Mutating a helical minibinder against a YadA-like membrane anchor domain

The starting design is a 63-residue minibinder whose two helices lie across the β-strands of its target, the YadA-like C-terminal membrane anchor domain-containing protein of a trimeric autotransporter adhesin from Enterobacterales.

Target sequence: MISETKSEINNTVNNAKQEAVSVSNQYTNYRFEQVQADNNTRFDSMEKRIDKNAKQANAGIASVAAMSNIPYTPDTDFSAGIGVGNYRNGNALAAGAQYQVRRDVNLRGSVSWNDSDSAVVGAGLAIGW

Starting design: SPIPIVLRGIISEAEKGKAFLKEMLKKASGERAKSIENMIRQSENALKMLRELLKEVEEAEAN

Predicted structure:
């Protein structure tokens, strides 16, 4: 009788322990899955920002290449033109003009736009002697 | 003043550049078309900035 009562108590305690462990494991797995989902979202967001920054840099380099390759005519007082540039995944188009204000003074300006969300502008002044 | 002359030249060539991109867009699809659309949008922003600058320079030189 006392031995059977002790056995029943032991079975009840073991069943309660097994249920508590199961609930704890389910909660732990649930929380782990939440942390993993949150981490994946943060990782994806960071990767997109890195790719965007790289695209902006490449497009900026392409813009400078476009602006620097505008073939202004040397024998005219005024010329304007278009340039194109590519660097890795960046592509750009540029427009510029130059004006020989005097024999010894030249003024130049240009703008470039690219396949990112930025534009590039430039201006220059030259004085000869 | 030589600044409005240079600005008008840039604006004129930028208008031609935008028109070229619009023609390229007709032939493009997928990610290439999206890239060209972004370039057109940036060209419009640049033109707006240039026209505003030209207006400000012309007003300053008139006074």
């Amino acid at each position: 009788m006392i031995s059977e009562t002790k056995s029943e108590i032991n079975n009840t305690v073991n069943n309660a322990k097994q249920e508590a462990v199961s609930v704890s494991n389910q909660y732990t797995n649930y929380r782990f899955e939440q942390v993993q989902a949150d981490n994946n979202t943060r990782f994806d967001s960071m990767e997109k920002r890195i790719d965007k920054n790289a695209k902006q840099a490449n497009a900026g380099i392409a813009s400078v290449a476009a602006m620097s390759n505008i073939p202004y005519t040397p024998d005219t007082d005024f010329s304007a033109g278009i340039g194109v540039g590519n660097y890795r995944n960046g592509n750009a188009l540029a427009a510029g003009a130059q004006y020989q204000v005097r024999r010894d003074v030249n003024l130049r300006g240009s703008v470039s736009w690219n396949d990112s969300d930025s534009a590039v502008v430039g201006a220059g002044l030259a004085i000869g002697w | 003043s030589p600044i409005p002359i240079v600005l008008r030249g840039i604006i004129s060539e930028a208008e031609k550049g935008k028109a070229f991109l619009k023609e390229m867009l007709k032939k493009a699809s997928g990610e290439r078309a999206k890239s060209i659309e972004n370039m057109i949008r940036q060209s419009e922003n640049a033109l707006k900035m240039l026209r505003e600058l030209l207006k400000e320079v012309e007003e300053a030189e008139a006074n």

On binder helix 1, Pro2, Ile5 and Val6 cover a hydrophobic patch around target Phe78, Tyr99 and Leu107. Binder Ile10 and Glu13 cross a stretch rich in glycine and alanine, and Ala14 and Leu21 meet target Trp113. Helix 2 runs back past the target's Asp115 to Ser118 loop, Trp113 and Val111.

All structures and binding effects here are computed predictions, not laboratory measurements. Each trial is compared with the parent sequence, meaning the best design so far, and mutations are always in the binder.

1. Glu13Tyr replaces a helix 1 glutamate that rests on target Ala80 and Gly81. With this mutation, the modelled complex seems far more loosely bound, and the parent sequence stays. The variant has no reliable pose to inspect, but a rigid ring may fit poorly where the helix runs close to the sheet.

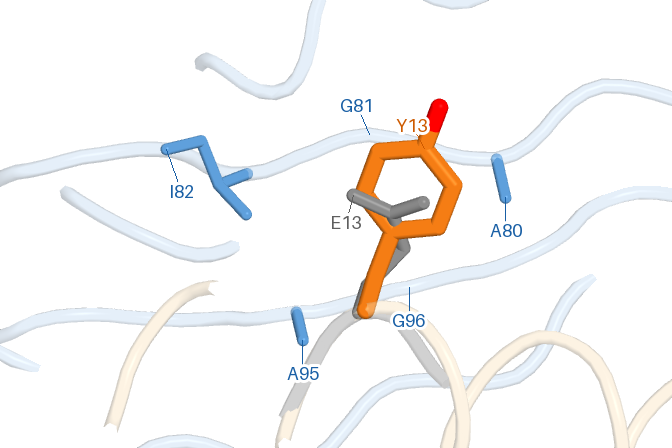
Glu13Tyr near target Ala80, Gly81 and Ala95, with the old side chain gray, the new one orange and target residues blue. The close-ups each come from a single predicted structure, whose polar contacts are dashed; only those that persist from model to model count as bonds in the text.

2. Ala14Ile enlarges a helix 1 residue lying against target Trp113. It is worth a look, because it is predicted to impair binding severely, and it is dropped. The binder cannot be placed with confidence, possibly because a branched side chain needs more room than the tryptophan leaves.

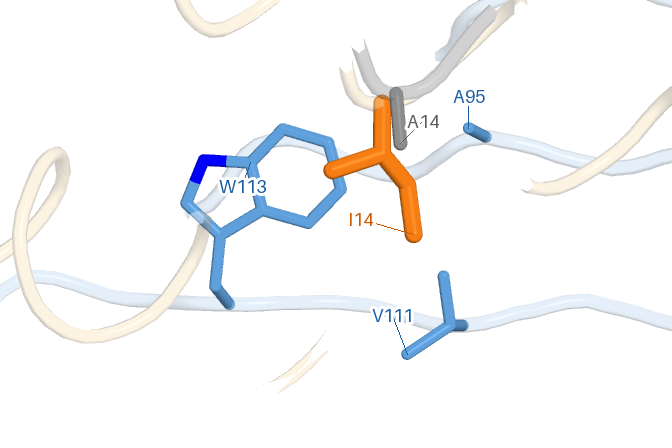
Ala14Ile overlaid on the earlier pose, with target Ala95, Val111 and Trp113.

3. Gln42Asn shortens a helix 2 side chain that touches target Asp117. In the prediction, it appears to boost binding, and it joins the parent sequence. Asn42 hydrogen bonds to the backbone of target Asn114 and Ser116. Losing one methylene probably puts the amide at a better distance from the start of the loop.

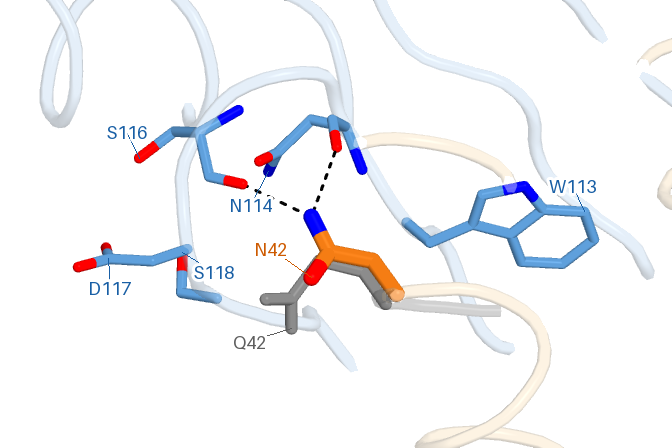
Gln42Asn beside target Asn114, Ser116 and Asp117.

4. Ile36Leu changes a helix 2 residue with no persistent target contact. With it, the modelled complex seems about as tightly bound, so it is not kept. Leu36 also stays off the target. Binder Leu21 picks up target Trp113 and binder Asn38 picks up target Asp115, without evident benefit.

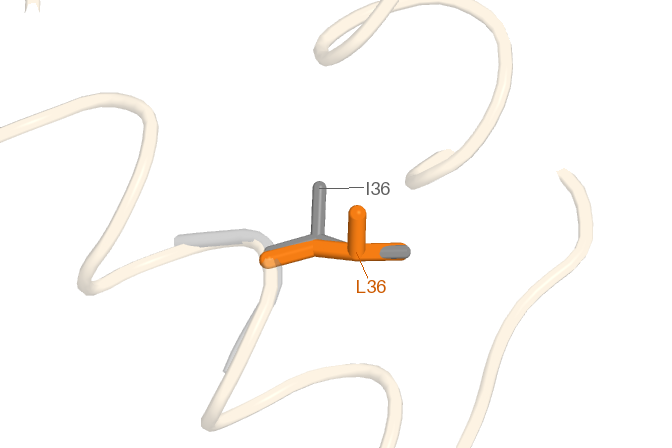
Ile36Leu, with no target residue near enough to draw.

5. Glu13Gly + Met39Pro + Asn42Gln alters both helices. Glu13 touches target Ala80 and Gly81, Met39 meets target Ala92, Leu93, Asn114 and Asp115, and Asn42 makes its backbone hydrogen bonds. The set is predicted to impair binding greatly and is discarded. No dependable pose emerges. Glycine and proline both tend to destabilize helices, and Gln42 undoes trial 3, so any of them could contribute.

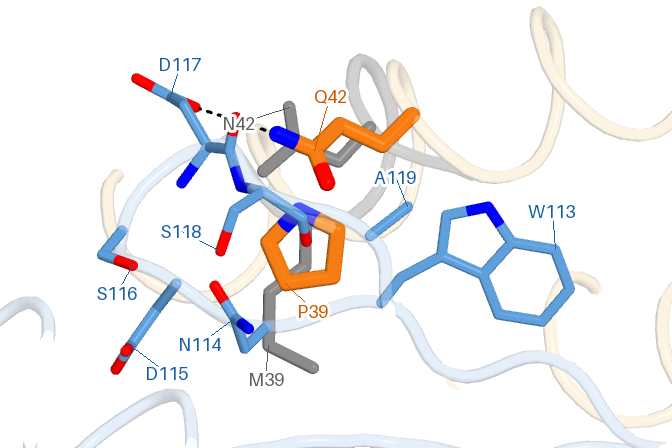
Asn42Gln and Met39Pro beside target Trp113 through Ala119.

6. Pro2Trp + Ser43Val changes the proline on target Tyr99, Val101 and Leu107, and the helix 2 serine on target Trp113. As modelled, the pair appears to compromise binding badly and is left behind. The binder's position becomes uncertain. Both replacements add bulk at existing contacts, so crowding at either is plausible.

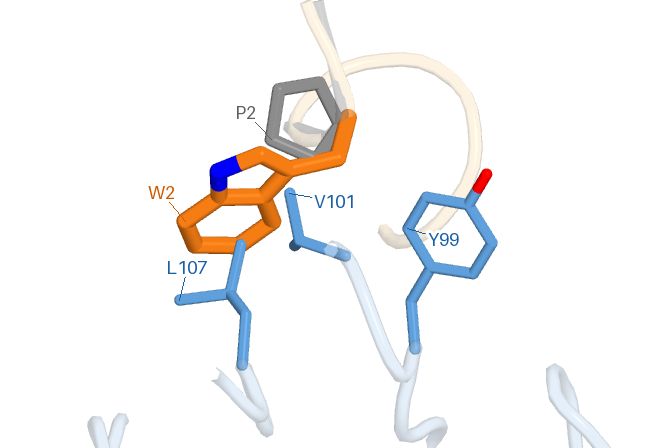
Pro2Trp overlaid on the earlier pose, with target Tyr99, Val101 and Leu107.

7. Val6Leu + Asn38Pro + Leu50Met alters a valine on target Ala97 and Leu107, plus two helix 2 residues that graze target Asp115 and Val111, respectively. With these, the predicted complex seems just as tightly bound, and the parent sequence stands. Leu6 adds target Gln98 and Tyr99, Pro38 settles against target Asp115, and Met50 has no lasting contact. Gains and losses may cancel, or each may matter little.

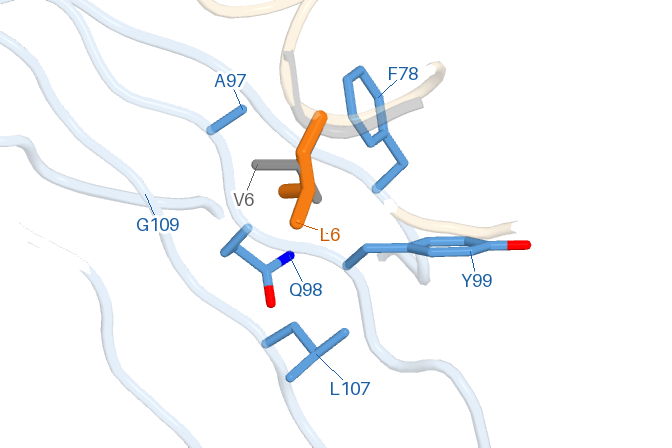
Val6Leu among target Ala97, Gln98, Tyr99 and Leu107.

8. Ile10Met + Phe20Trp + Leu21Glu lies entirely in helix 1. Ile10 covers target Ala95, Gly96, Ala97, Gly109 and Val111, Phe20 has no regular partner, and Leu21 touches target Leu93. The combination improves predicted binding, and all three are carried forward. Met10 lies over target Gly96, Gly109, Ser110 and Val111, where a flexible chain may suit the flat surface. Trp20 reaches target Leu93, while Glu21 keeps that contact and hydrogen bonds to target Trp113, presumably at the indole NH. Binder Glu13, Asn38 and Met49 also gain target Ala95, Asp115 and Val121, respectively. This trial cannot divide the credit.

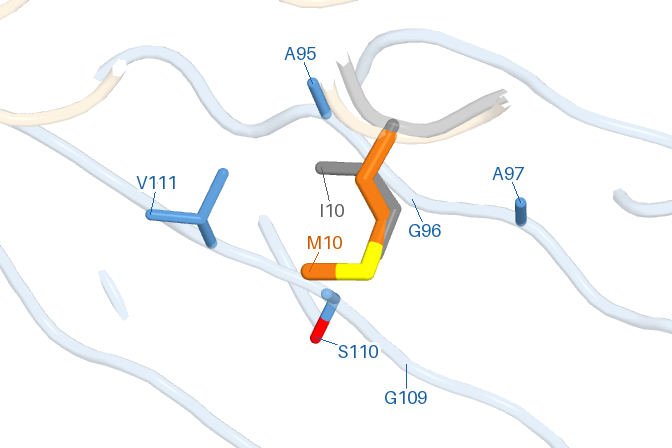
Ile10Met over target Gly96, Gly109, Ser110 and Val111.

9. Ile5Leu + Lys16Ile changes two helix 1 residues, the first against target Phe78 and Tyr99, the second just brushing target Ile82. By the calculation, the pair appears to compromise binding heavily and is not retained. There is no trustworthy pose. Leucine may fit the aromatic pair less well, but its effect cannot be separated from losing the lysine.

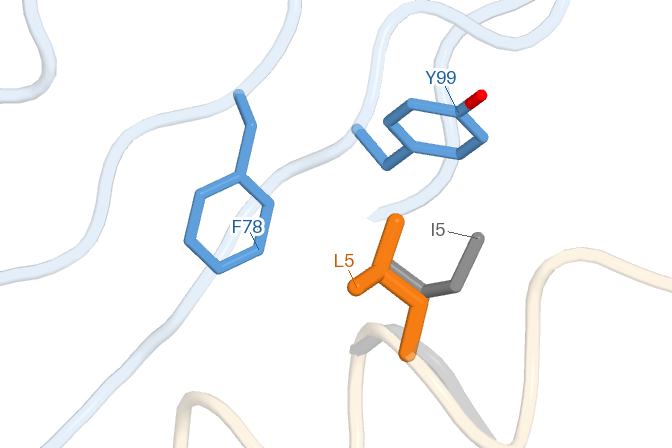
Ile5Leu overlaid on the earlier pose, with target Phe78 and Tyr99.

10. Glu13Trp + Trp20Leu + Met39Val replaces the glutamate on target Ala80, Gly81 and Ala95, the tryptophan on target Leu93, and the methionine on target Ala92, Leu93, Asn114 and Asp115. With these, the modelled complex seems much more loosely bound, and they are dropped. Trp13 trades target Ala95 for Ile82, Leu20 loses touch, and Val39 keeps only target Asp115. Thinner packing around target Leu93 and bulk at binder position 13 are both candidate causes.

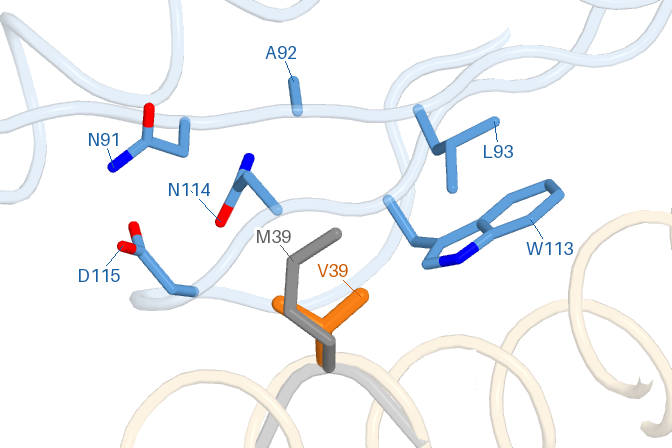
Met39Val with target Ala92, Leu93, Asn114 and Asp115.

11. Glu13Tyr returns on the current parent sequence, where Glu13 touches target Ala80, Gly81 and Ala95. The repeat is informative, because it again sharply impairs predicted binding, so glutamate stays. No convincing pose is found, suggesting that the intervening mutations have not made a ring acceptable here.

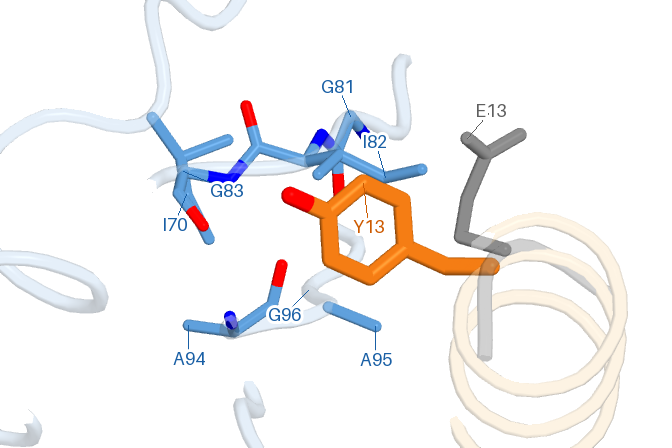
Glu13Tyr overlaid on the earlier pose, with target Gly81, Ile82 and Ala95.

12. Gly17Asn + Ala46Phe enlarges a small residue on each helix. Gly17 lightly contacts target Ile82, Leu93 and Trp113, and Ala46 skims target Val111, Trp113 and Ala119. In the prediction, the pair appears to compromise binding severely and is rejected. The docking is unresolved, but one or both positions may need to be small for the helices to approach the sheet.

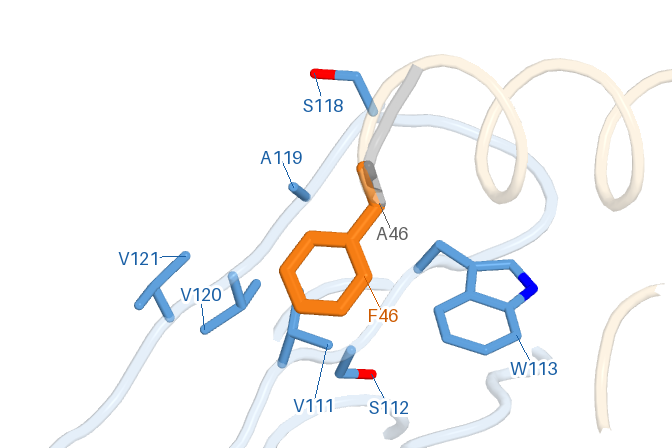
Ala46Phe overlaid on the earlier pose, with target Val111, Trp113 and Ala119.

13. Glu52Gln removes a charge from a helix 2 residue that makes no sustained target contact. With it, the computed complex seems far more loosely bound, and Glu52 stays. The binder has no well-defined placement, and the contacts do not explain why.

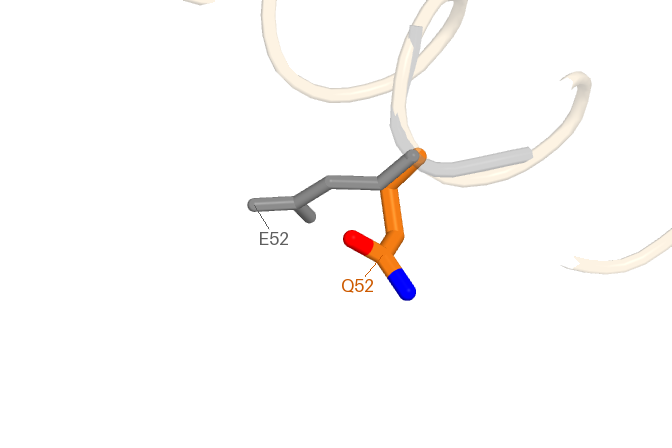
Glu52Gln overlaid on the earlier pose, with no target residue near enough to draw.

14. Ile36Leu + Ser43Ala changes a helix 2 residue away from the target and the serine against target Trp113. The pair is worth a look, because it improves predicted binding, and both enter the parent sequence. Leu36 remains out of contact, while Ala43 still meets the tryptophan. Ile36Leu alone is neutral in trial 4, on an earlier background, so Ala43 is the likelier contributor. Alanine favors helices, and its methyl may suit the ring better than a hydroxyl does.

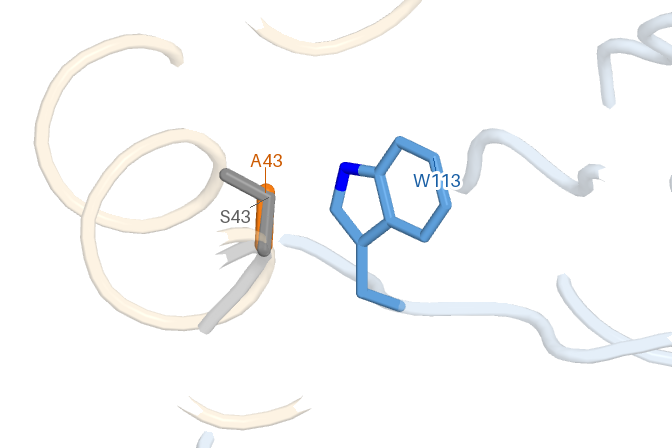
Ser43Ala beside target Trp113.

15. Glu21Pro replaces the glutamate that touches target Leu93 and hydrogen bonds to target Trp113. As modelled, it appears to compromise binding and is not kept. Pro21 retains only target Leu93. Binder Ser35 loses its hydrogen bond to target Asp115 and binder Met49 leaves target Val121, although binder Asn42 gains target Asp117. Proline's side chain cannot accept a hydrogen bond, and it may also bend helix 1.

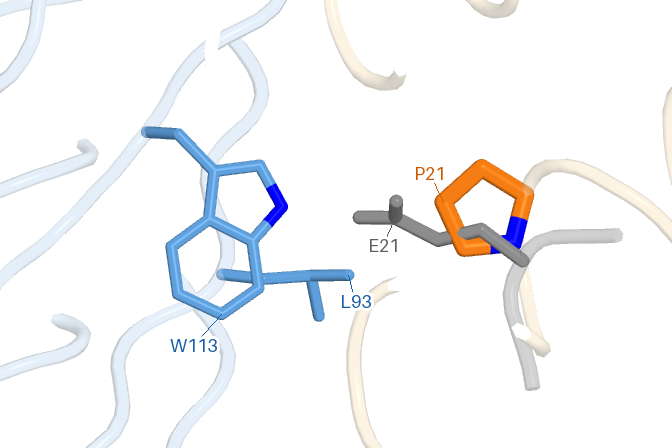
Glu21Pro with target Leu93 and Trp113.

16. Ile3Val + Glu21Arg + Ala46Leu changes that same glutamate, along with Ile3 and Ala46, which only graze target Leu107 and Val111, respectively. With these, the predicted complex seems much more loosely bound, and the parent sequence holds. No pose is credible. Arginine cannot accept the indole's hydrogen bond and Leu46 may crowd the sheet, though neither is tested alone.

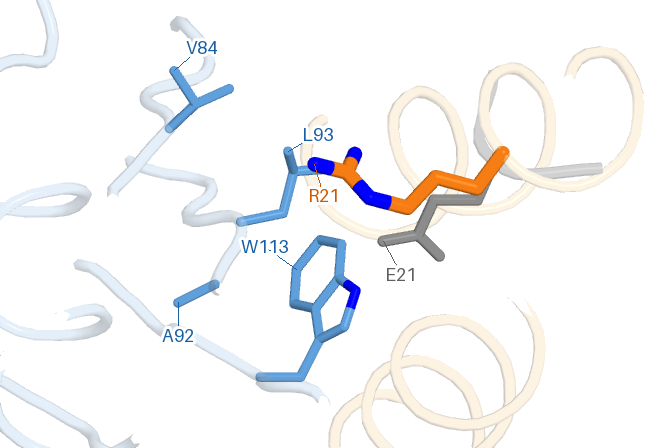
Glu21Arg overlaid on the earlier pose, with target Leu93 and Trp113.

17. Glu13His puts an imidazole at the position over target Ala80, Gly81 and Ala95. It is predicted to impair binding greatly and is set aside. His13 makes no stable target contact, and binder Met39 loses target Trp113. That distant loss suggests the binder shifts as a whole.

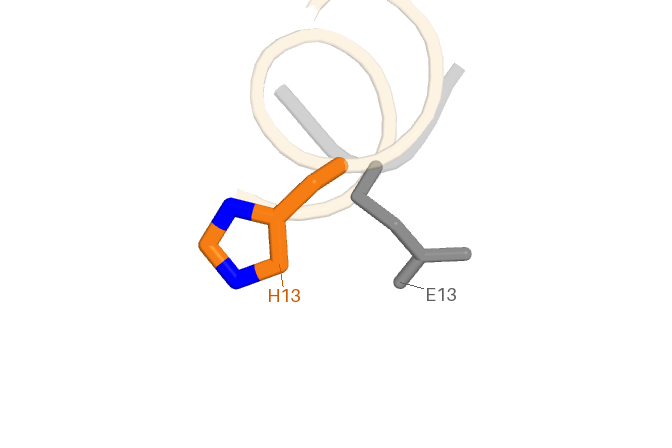
Glu13His with the earlier binder overlaid on the new pose and no target residue near enough to draw.

18. Ile5Leu + Glu13Lys + Leu50Ala replaces the isoleucine on target Phe78 and Tyr99, the glutamate on target Ala80, Gly81 and Ala95, and the leucine on target Val111. By the calculation, the set appears to compromise binding severely and is dropped. No reliable arrangement emerges. Altered branching, reversed charge and lost hydrophobic surface could each play a part.

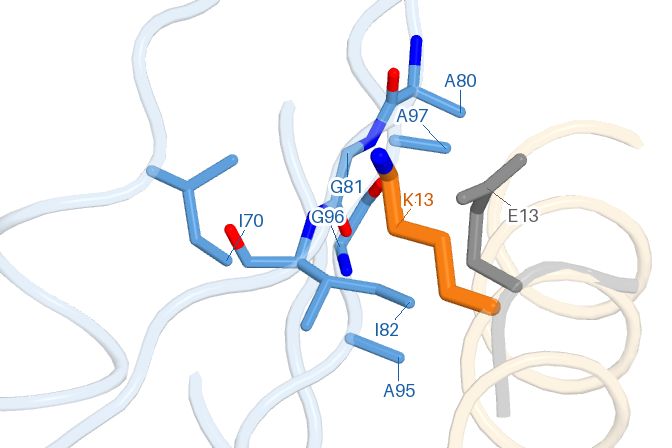
Glu13Lys overlaid on the earlier pose, with target Ala80, Gly81 and Ala95.

19. Glu21Lys reverses the charge of the residue touching target Leu93 and hydrogen bonding to target Trp113. With it, the modelled complex seems far more loosely bound, so Glu21 stays. The pose is too uncertain to read. Leucine and proline also lack that hydrogen bond yet still dock, so positive charge may carry an additional cost.

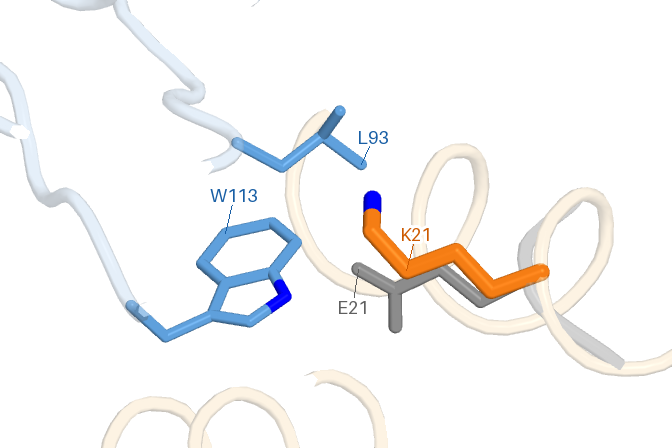
Glu21Lys overlaid on the earlier pose, with target Leu93 and Trp113.

The best design is the one from trial 14, carrying Ile10Met + Phe20Trp + Leu21Glu + Ile36Leu + Gln42Asn + Ser43Ala. It is predicted to bind far better than the starting design, with a confidently modelled interface.

Final design: SPIPIVLRGMISEAEKGKAWEKEMLKKASGERAKSLENMIRNAENALKMLRELLKEVEEAEAN

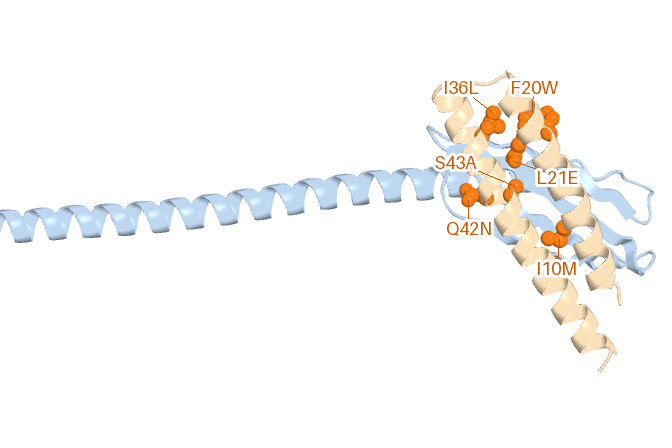
The final complex, with the target pale blue, the binder pale orange and side chains that differ from the start as orange spheres.

For this target, the predictions favor helices lying close to the sheet and surrounding target Trp113. The binder does that with small Ala14 and Ala43, a hydrogen bond acceptor at Glu21, and a long, flexible Met39 that also reaches target Leu93 and Asp115. Binder Met10 and Glu13 cover the flat stretch of glycines and alanines. Nonpolar binder Pro2, Ile5 and Val6 hold the patch around target Tyr99, while binder Met49 and Leu50 meet target Val121 and Val111. At the target loop, short polar binder residues are favored, with Asn42 bonding to the backbone and Ser35 and Asn38 meeting target Asp115.

The predictions argue against rings at binder position 13, branched bulk at 14, and proline or positive charge at 21. They also favor keeping binder Glu52, for no visible reason. Larger residues at binder positions 2, 17, 43 and 46, leucine at 5, and valine or proline at 39 look risky too, though that evidence comes only from combined mutations.